Client: The target is a DUF3850 domain-containing protein from Alphaproteobacteria, possibly just one domain of it: MPITASNTTHHLKCWPQFFNEIAAGRKKHDLRRADDRRFRVGDILVLEEYDPQKEVFTGRVLEVEVTYITSADLPCALSKDALHPSFCILSISPIAH

The starting design is a 93-residue minibinder: SKEEEVERRQREILRRYERRIREAKSVEELMKVLNEVLEEYYKKFAPPYYPPGGPSARRLVHKVLAELGDESRPDEERLREGKRELLEYLRRN

How does it sit?

Consultant: All structures and binding outcomes here are predictions from modeled interfaces, not measurements. The binder's second helix rests Asn35, Leu38 and Glu39 on the target's Phe57, and Tyr42 on its Lys13. A binder loop sets Pro47 against the target's His10 and Arg37. From the third helix, Arg58 and Arg59 form salt bridges with the target's Glu48 and Glu63, while His62, Leu65 and Ala66 gather around its Gly59.

Client: With that as the template, the best design so far, step 1 is Y50L. This binder loop tyrosine only grazes the target's Thr9.

Consultant: Computed binding is about the same. Leu50 makes a backbone hydrogen bond to Thr9, and the ring seems dispensable. The template keeps tyrosine.

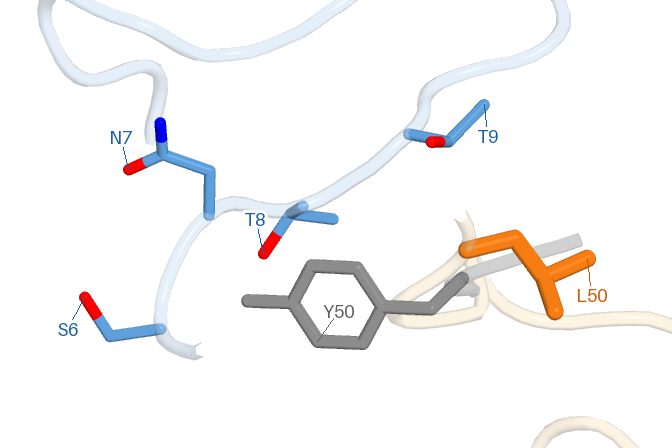
Y50L beside the target's Ser6 to Thr9, with the old side chain gray, the new one orange and target residues blue. Only one of the repeated predictions is pictured each time, with dashes for its possible hydrogen bonds; the text counts only contacts that most of the models share.

Client: Step 2 is H62I. The histidine hydrogen-bonds to the target's Glu48 and also touches its Phe57, Gly59 and Val61.

Consultant: It ranks lower, with no reliable pose. Isoleucine cannot donate a side-chain hydrogen bond, which may leave that carboxylate short of a partner.

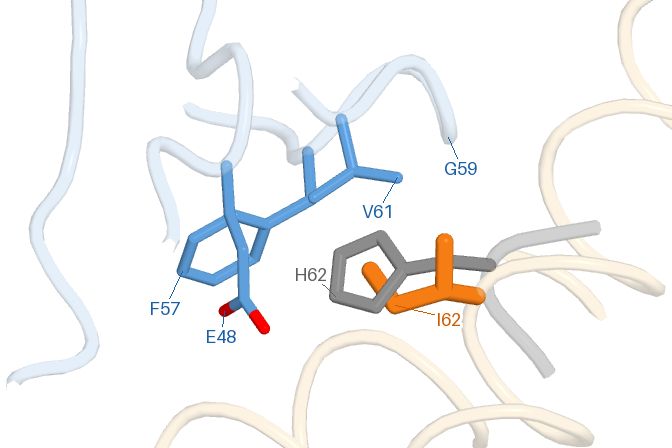
H62I with the target's Glu48, Phe57, Gly59 and Val61.

Client: Step 3 is L65T, where leucine lies against the target's Phe57, Thr58 and Gly59.

Consultant: The ranking holds level, so leucine stays. Threonine still reaches Thr58 and Gly59, apparently enough here. The binder's Tyr42 picks up the target's Leu12, while its Pro47 leaves the target's His10.

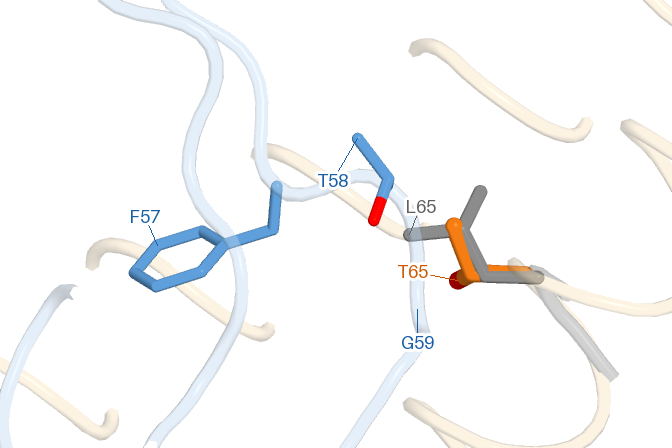
L65T with the target's Phe57, Thr58 and Gly59.

Client: Step 4 puts asparagine on that same patch, L65N.

Consultant: This is expected to be a much weaker binder, and its placement is uncertain. Threonine offers a methyl group for packing, whereas an amide is probably too polar for the spot.

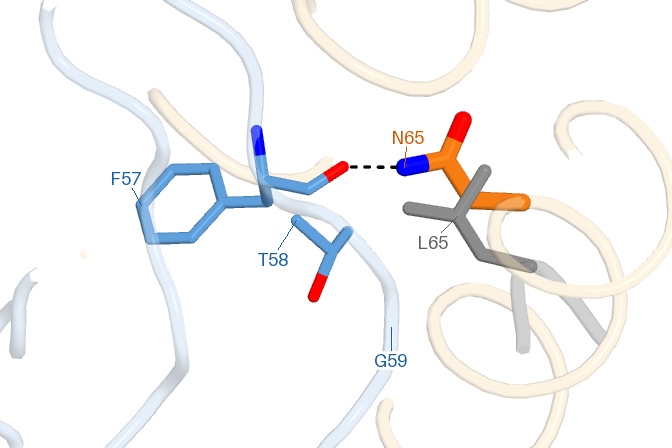
L65N with the target's Phe57, Thr58 and Gly59.

Client: Step 5 combines L38F, Y49A and R58E. On the target, Leu38 contacts Phe57, Tyr49 brushes Thr8 and Thr9, and Arg58 lies on His11 and pairs with Glu48.

Consultant: Computed binding goes down sharply, without a dependable pose. Turning a salt bridge into facing negative charges is a plausible cause, but the mutations cannot be separated.

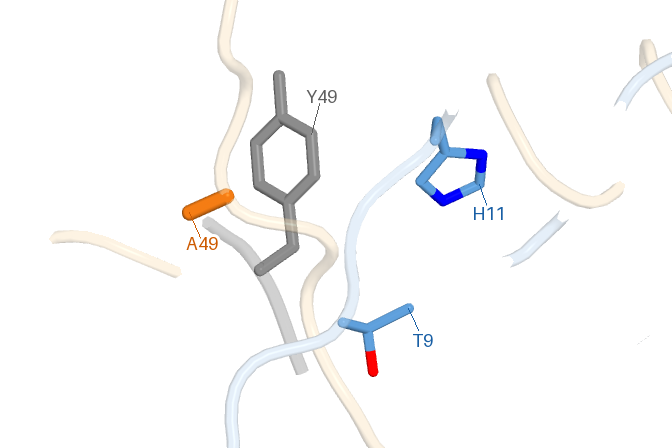
Y49A with the target's Thr9 and His11.

Client: Step 6 joins N35F, H62S and K63T. Asn35 touches the target's Val56 and hydrogen-bonds to its Phe57 backbone, His62 bonds to its Glu48, and Lys63 skims its Gly59.

Consultant: The variant ranks far lower and has no convincing placement. Lost hydrogen bonds could be responsible, though no single mutation can be blamed.

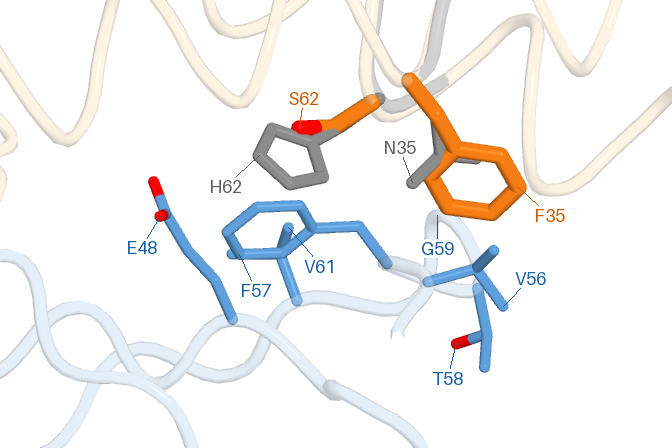
H62S and N35F laid onto the earlier pose, with the target's Glu48, Val56 to Gly59, and Val61.

Client: Step 7 is L65V, again at the leucine over the target's Phe57 to Gly59.

Consultant: Predicted binding is essentially unchanged, and so is the template. Valine keeps Thr58 and Gly59, with the same shifts elsewhere as the similarly shaped threonine. A small branched side chain seems sufficient.

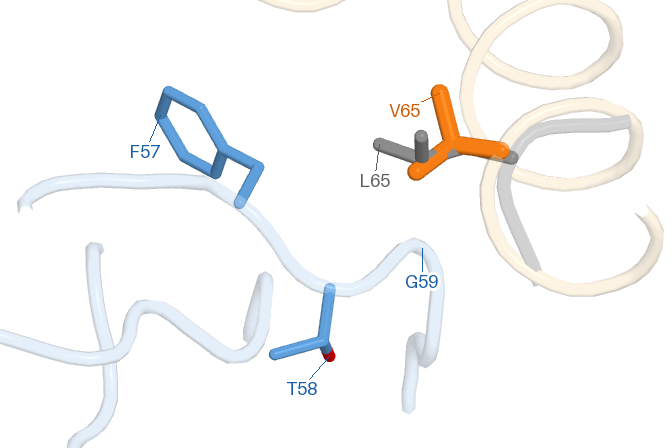
L65V with the target's Phe57, Thr58 and Gly59.

Client: Step 8 is Y49K, at the loop tyrosine that brushes the target's Thr8 and Thr9.

Consultant: It is predicted to bind more weakly, with no trustworthy pose. Such faint original contacts do not explain the loss.

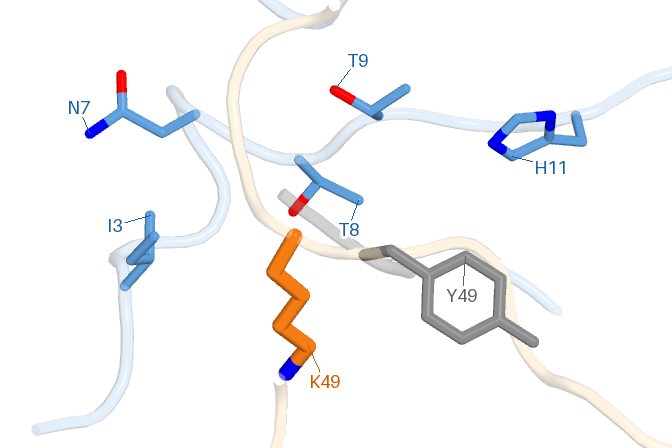
Y49K with the target's Ile3, Asn7, Thr8, Thr9 and His11.

Client: Step 9 is P47V. The proline leans on the target's His10 and Arg37.

Consultant: Computed binding goes up, making this the template. Val47 only grazes the target's Thr8 and Thr9, but the binder's Arg58 gains a hydrogen bond to target His11, and Tyr42 reaches target Leu12. Removing proline's backbone constraint may let the loop settle better.

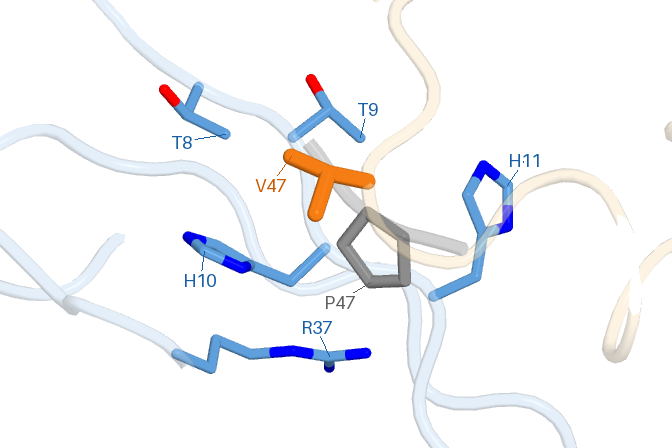
P47V with the target's Thr8 to His11 and Arg37.

Client: Step 10 is Y42R. That tyrosine now spans the target's Leu12, Lys13 and Phe57.

Consultant: This one ranks lower. Arginine keeps only Lys13, bringing positive charges close together. Repulsion and lost aromatic packing probably both contribute.

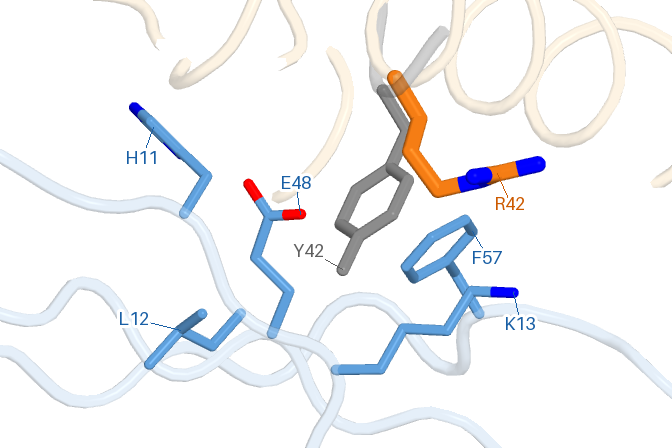
Y42R with the target's His11, Leu12, Lys13, Glu48 and Phe57.

Client: Step 11 is L65F, replacing the leucine on the target's Phe57 to Gly59.

Consultant: Predicted binding is far weaker, and no pose is well supported. Since valine and threonine are tolerated, the ring is likely too bulky.

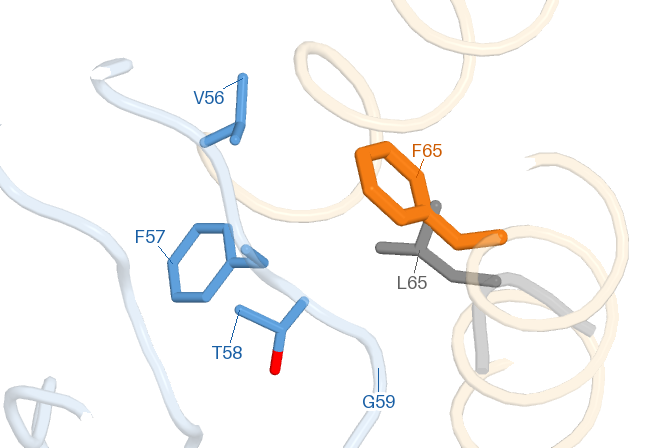
L65F with the target's Val56 to Gly59.

Client: Step 12 is P52T, at a loop proline just within reach of the target's Glu63.

Consultant: It ranks about level and is not kept. Thr52 has no lasting target contact, and the binder's Tyr42 loses target Leu12, so neither contact looks decisive.

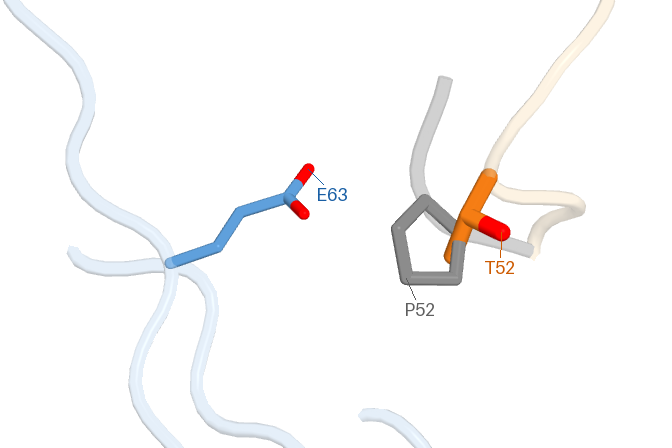
P52T with the target's Glu63.

Client: Step 13 is A46Y. This loop alanine's backbone hydrogen-bonds to the target's Arg37.

Consultant: The result is expected to be a stronger binder and becomes the template. Tyr46 has no steady target contact, so the effect looks indirect. The binder's Tyr42 now touches the target's His11 and hydrogen-bonds to its Glu48, although Arg58 loses its hydrogen bond to His11.

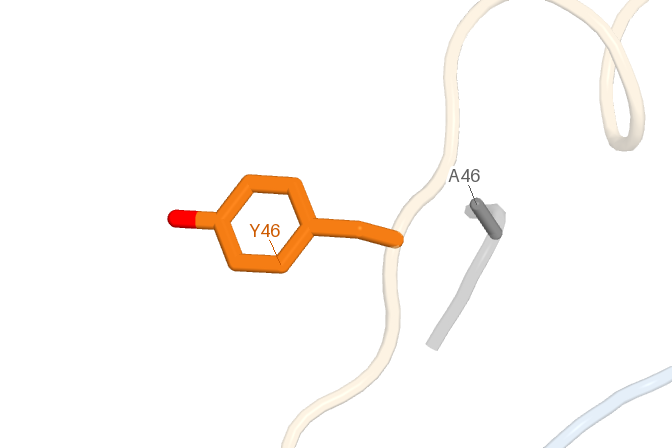
A46Y, with the old binder laid onto the new pose and no target residue close enough to draw.

Client: Step 14 is Y46G, at that same tyrosine with no steady target partner.

Consultant: Computed binding goes down steeply, and the pose becomes uncertain. Contacts do not account for it; glycine may loosen this particular loop sequence too much.

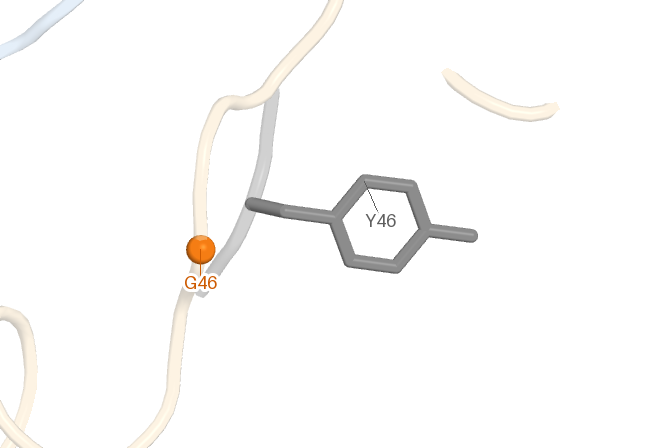
Y46G, with no target residue near enough to draw.

Client: Step 15 is K63T alone, at the third-helix lysine skimming the target's Gly59.

Consultant: It ranks far lower. Thr63 makes no stable target contact, yet the binder's Tyr46 gains the target's Arg37, and Arg58 regains its hydrogen bond to target His11. That leaves the drop unexplained, though threonine generally suits helices less than lysine does.

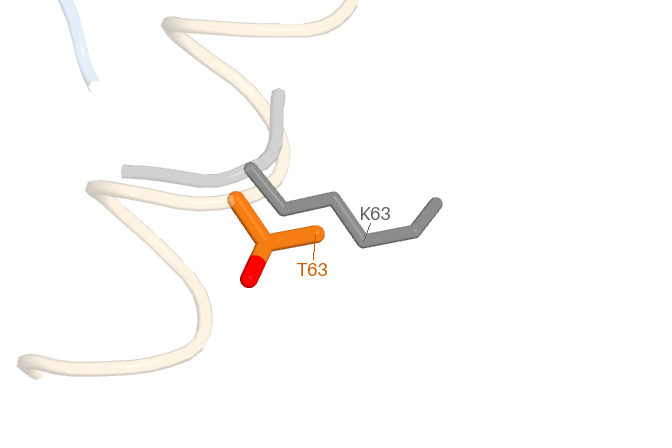
K63T, with no target residue within drawing range.

Client: Step 16 is Y42N. The tyrosine now covers the target's His11, Leu12, Lys13, Glu48 and Phe57, hydrogen-bonding to Glu48 and the backbone of Leu12 and Lys13.

Consultant: The variant is predicted to bind much more weakly. Asparagine scarcely reaches Lys13 and Phe57, and the binder's Arg59 loses its salt bridge to target Glu63. Like arginine, it lacks the broad ring this site seems to favor.

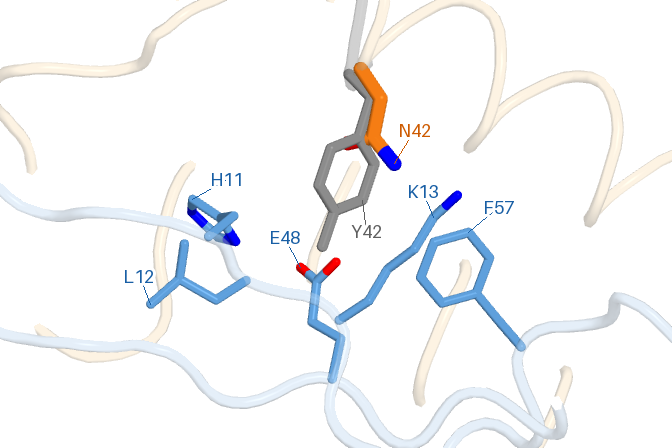
Y42N with the target's His11, Leu12, Lys13, Glu48 and Phe57.

Client: Step 17 is L38Q, at the leucine resting on the target's Phe57.

Consultant: A much weaker binder is expected, with no credible pose. A polar amide is probably a poor replacement for hydrocarbon against that ring.

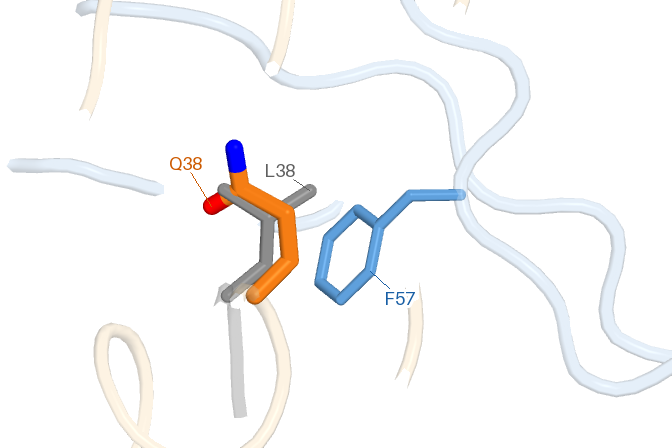
L38Q with the target's Phe57.

Client: Step 18 combines Y46G, P48S and Y49P. Tyr46 has no steady target partner, Pro48 grazes the target's Thr9, and Tyr49 lies on its Asn7 and Ile44.

Consultant: This is predicted to bind more tightly and becomes the template. Gly46 and Ser48 form backbone-to-backbone hydrogen bonds with the target's His11 and Thr9, respectively. Pro49 brushes target Ala5 and Asn7, Pro52 settles on target Ile44, and Tyr42 gives up target His11 and Glu48.

The loop appears to pair with the target's strand, helped perhaps by serine's backbone NH, which proline lacks. No mutation earns sole credit, and Y46G alone ranks far lower, so its neighbors evidently matter.

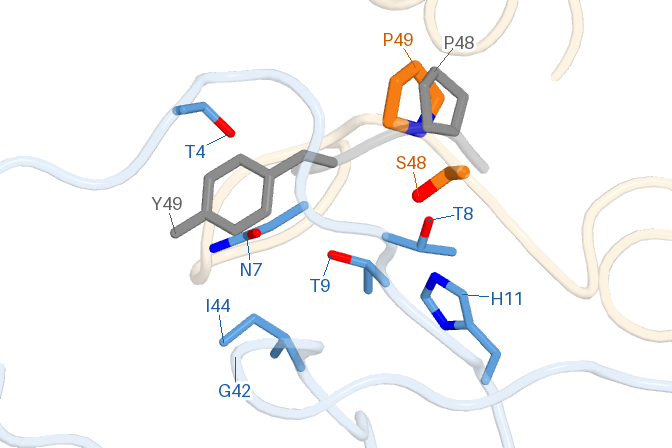
Y49P and P48S with the target's Thr4, Asn7, Thr8, Thr9, His11, Gly42 and Ile44.

Client: Step 19 is N35Y. The asparagine touches the target's Val56 and Phe57, hydrogen-bonding to the latter's backbone.

Consultant: Computed binding goes down a long way, leaving no reliable pose. A large ring probably cannot reproduce the compact amide's bond, which also fits the earlier combination containing N35F.

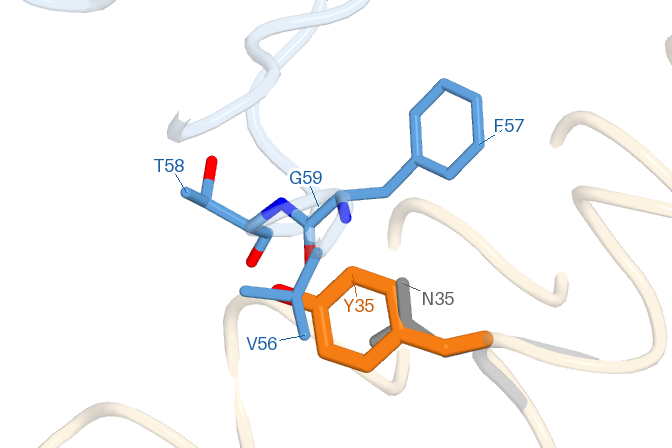
N35Y laid onto the earlier pose, with the target's Val56 to Gly59.

Client: Which design comes out best?

Consultant: The template from step 18, which ranks far above the start and has a confidently predicted interface. It carries A46G, P47V, P48S and Y49P: SKEEEVERRQREILRRYERRIREAKSVEELMKVLNEVLEEYYKKFGVSPYPPGGPSARRLVHKVLAELGDESRPDEERLREGKRELLEYLRRN

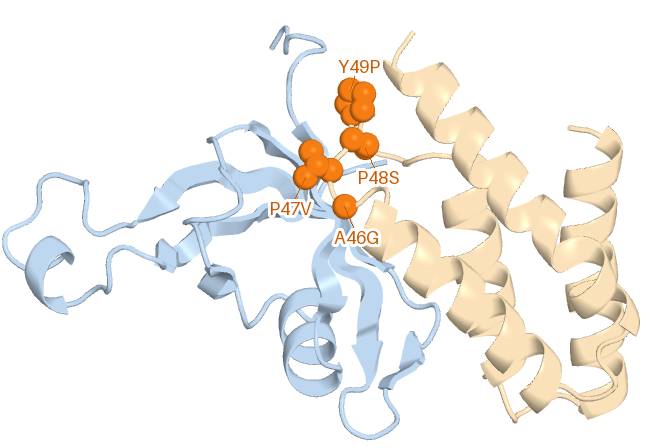
The final complex, with the target pale blue, the binder pale orange and side chains differing from the start as orange spheres.

Client: So what does this target want from a binder?

Consultant: Around the target's Phe57 to Gly59, the predictions favor the binder's hydrogen-bonding Asn35, nonpolar Leu38 and a modest side chain at 65, whether leucine, valine or threonine. They favor aromatic Tyr42 across the target's Leu12, Lys13 and Phe57, and His62 bonded to its Glu48. The binder's Arg58 and Arg59 keep salt bridges to the target's Glu48 and Glu63, though neither is changed alone. Binder residues 46 to 49 fare best as a loop pairing its backbone with the target's Thr9 and His11.

The predictions disfavor rings at binder positions 35 and 65, amides at 38, 42 and 65, arginine at 42 and isoleucine at 62. They also caution against Y49K, K63T, and glycine at 46 without the accompanying loop mutations, even though those positions have little target contact beforehand.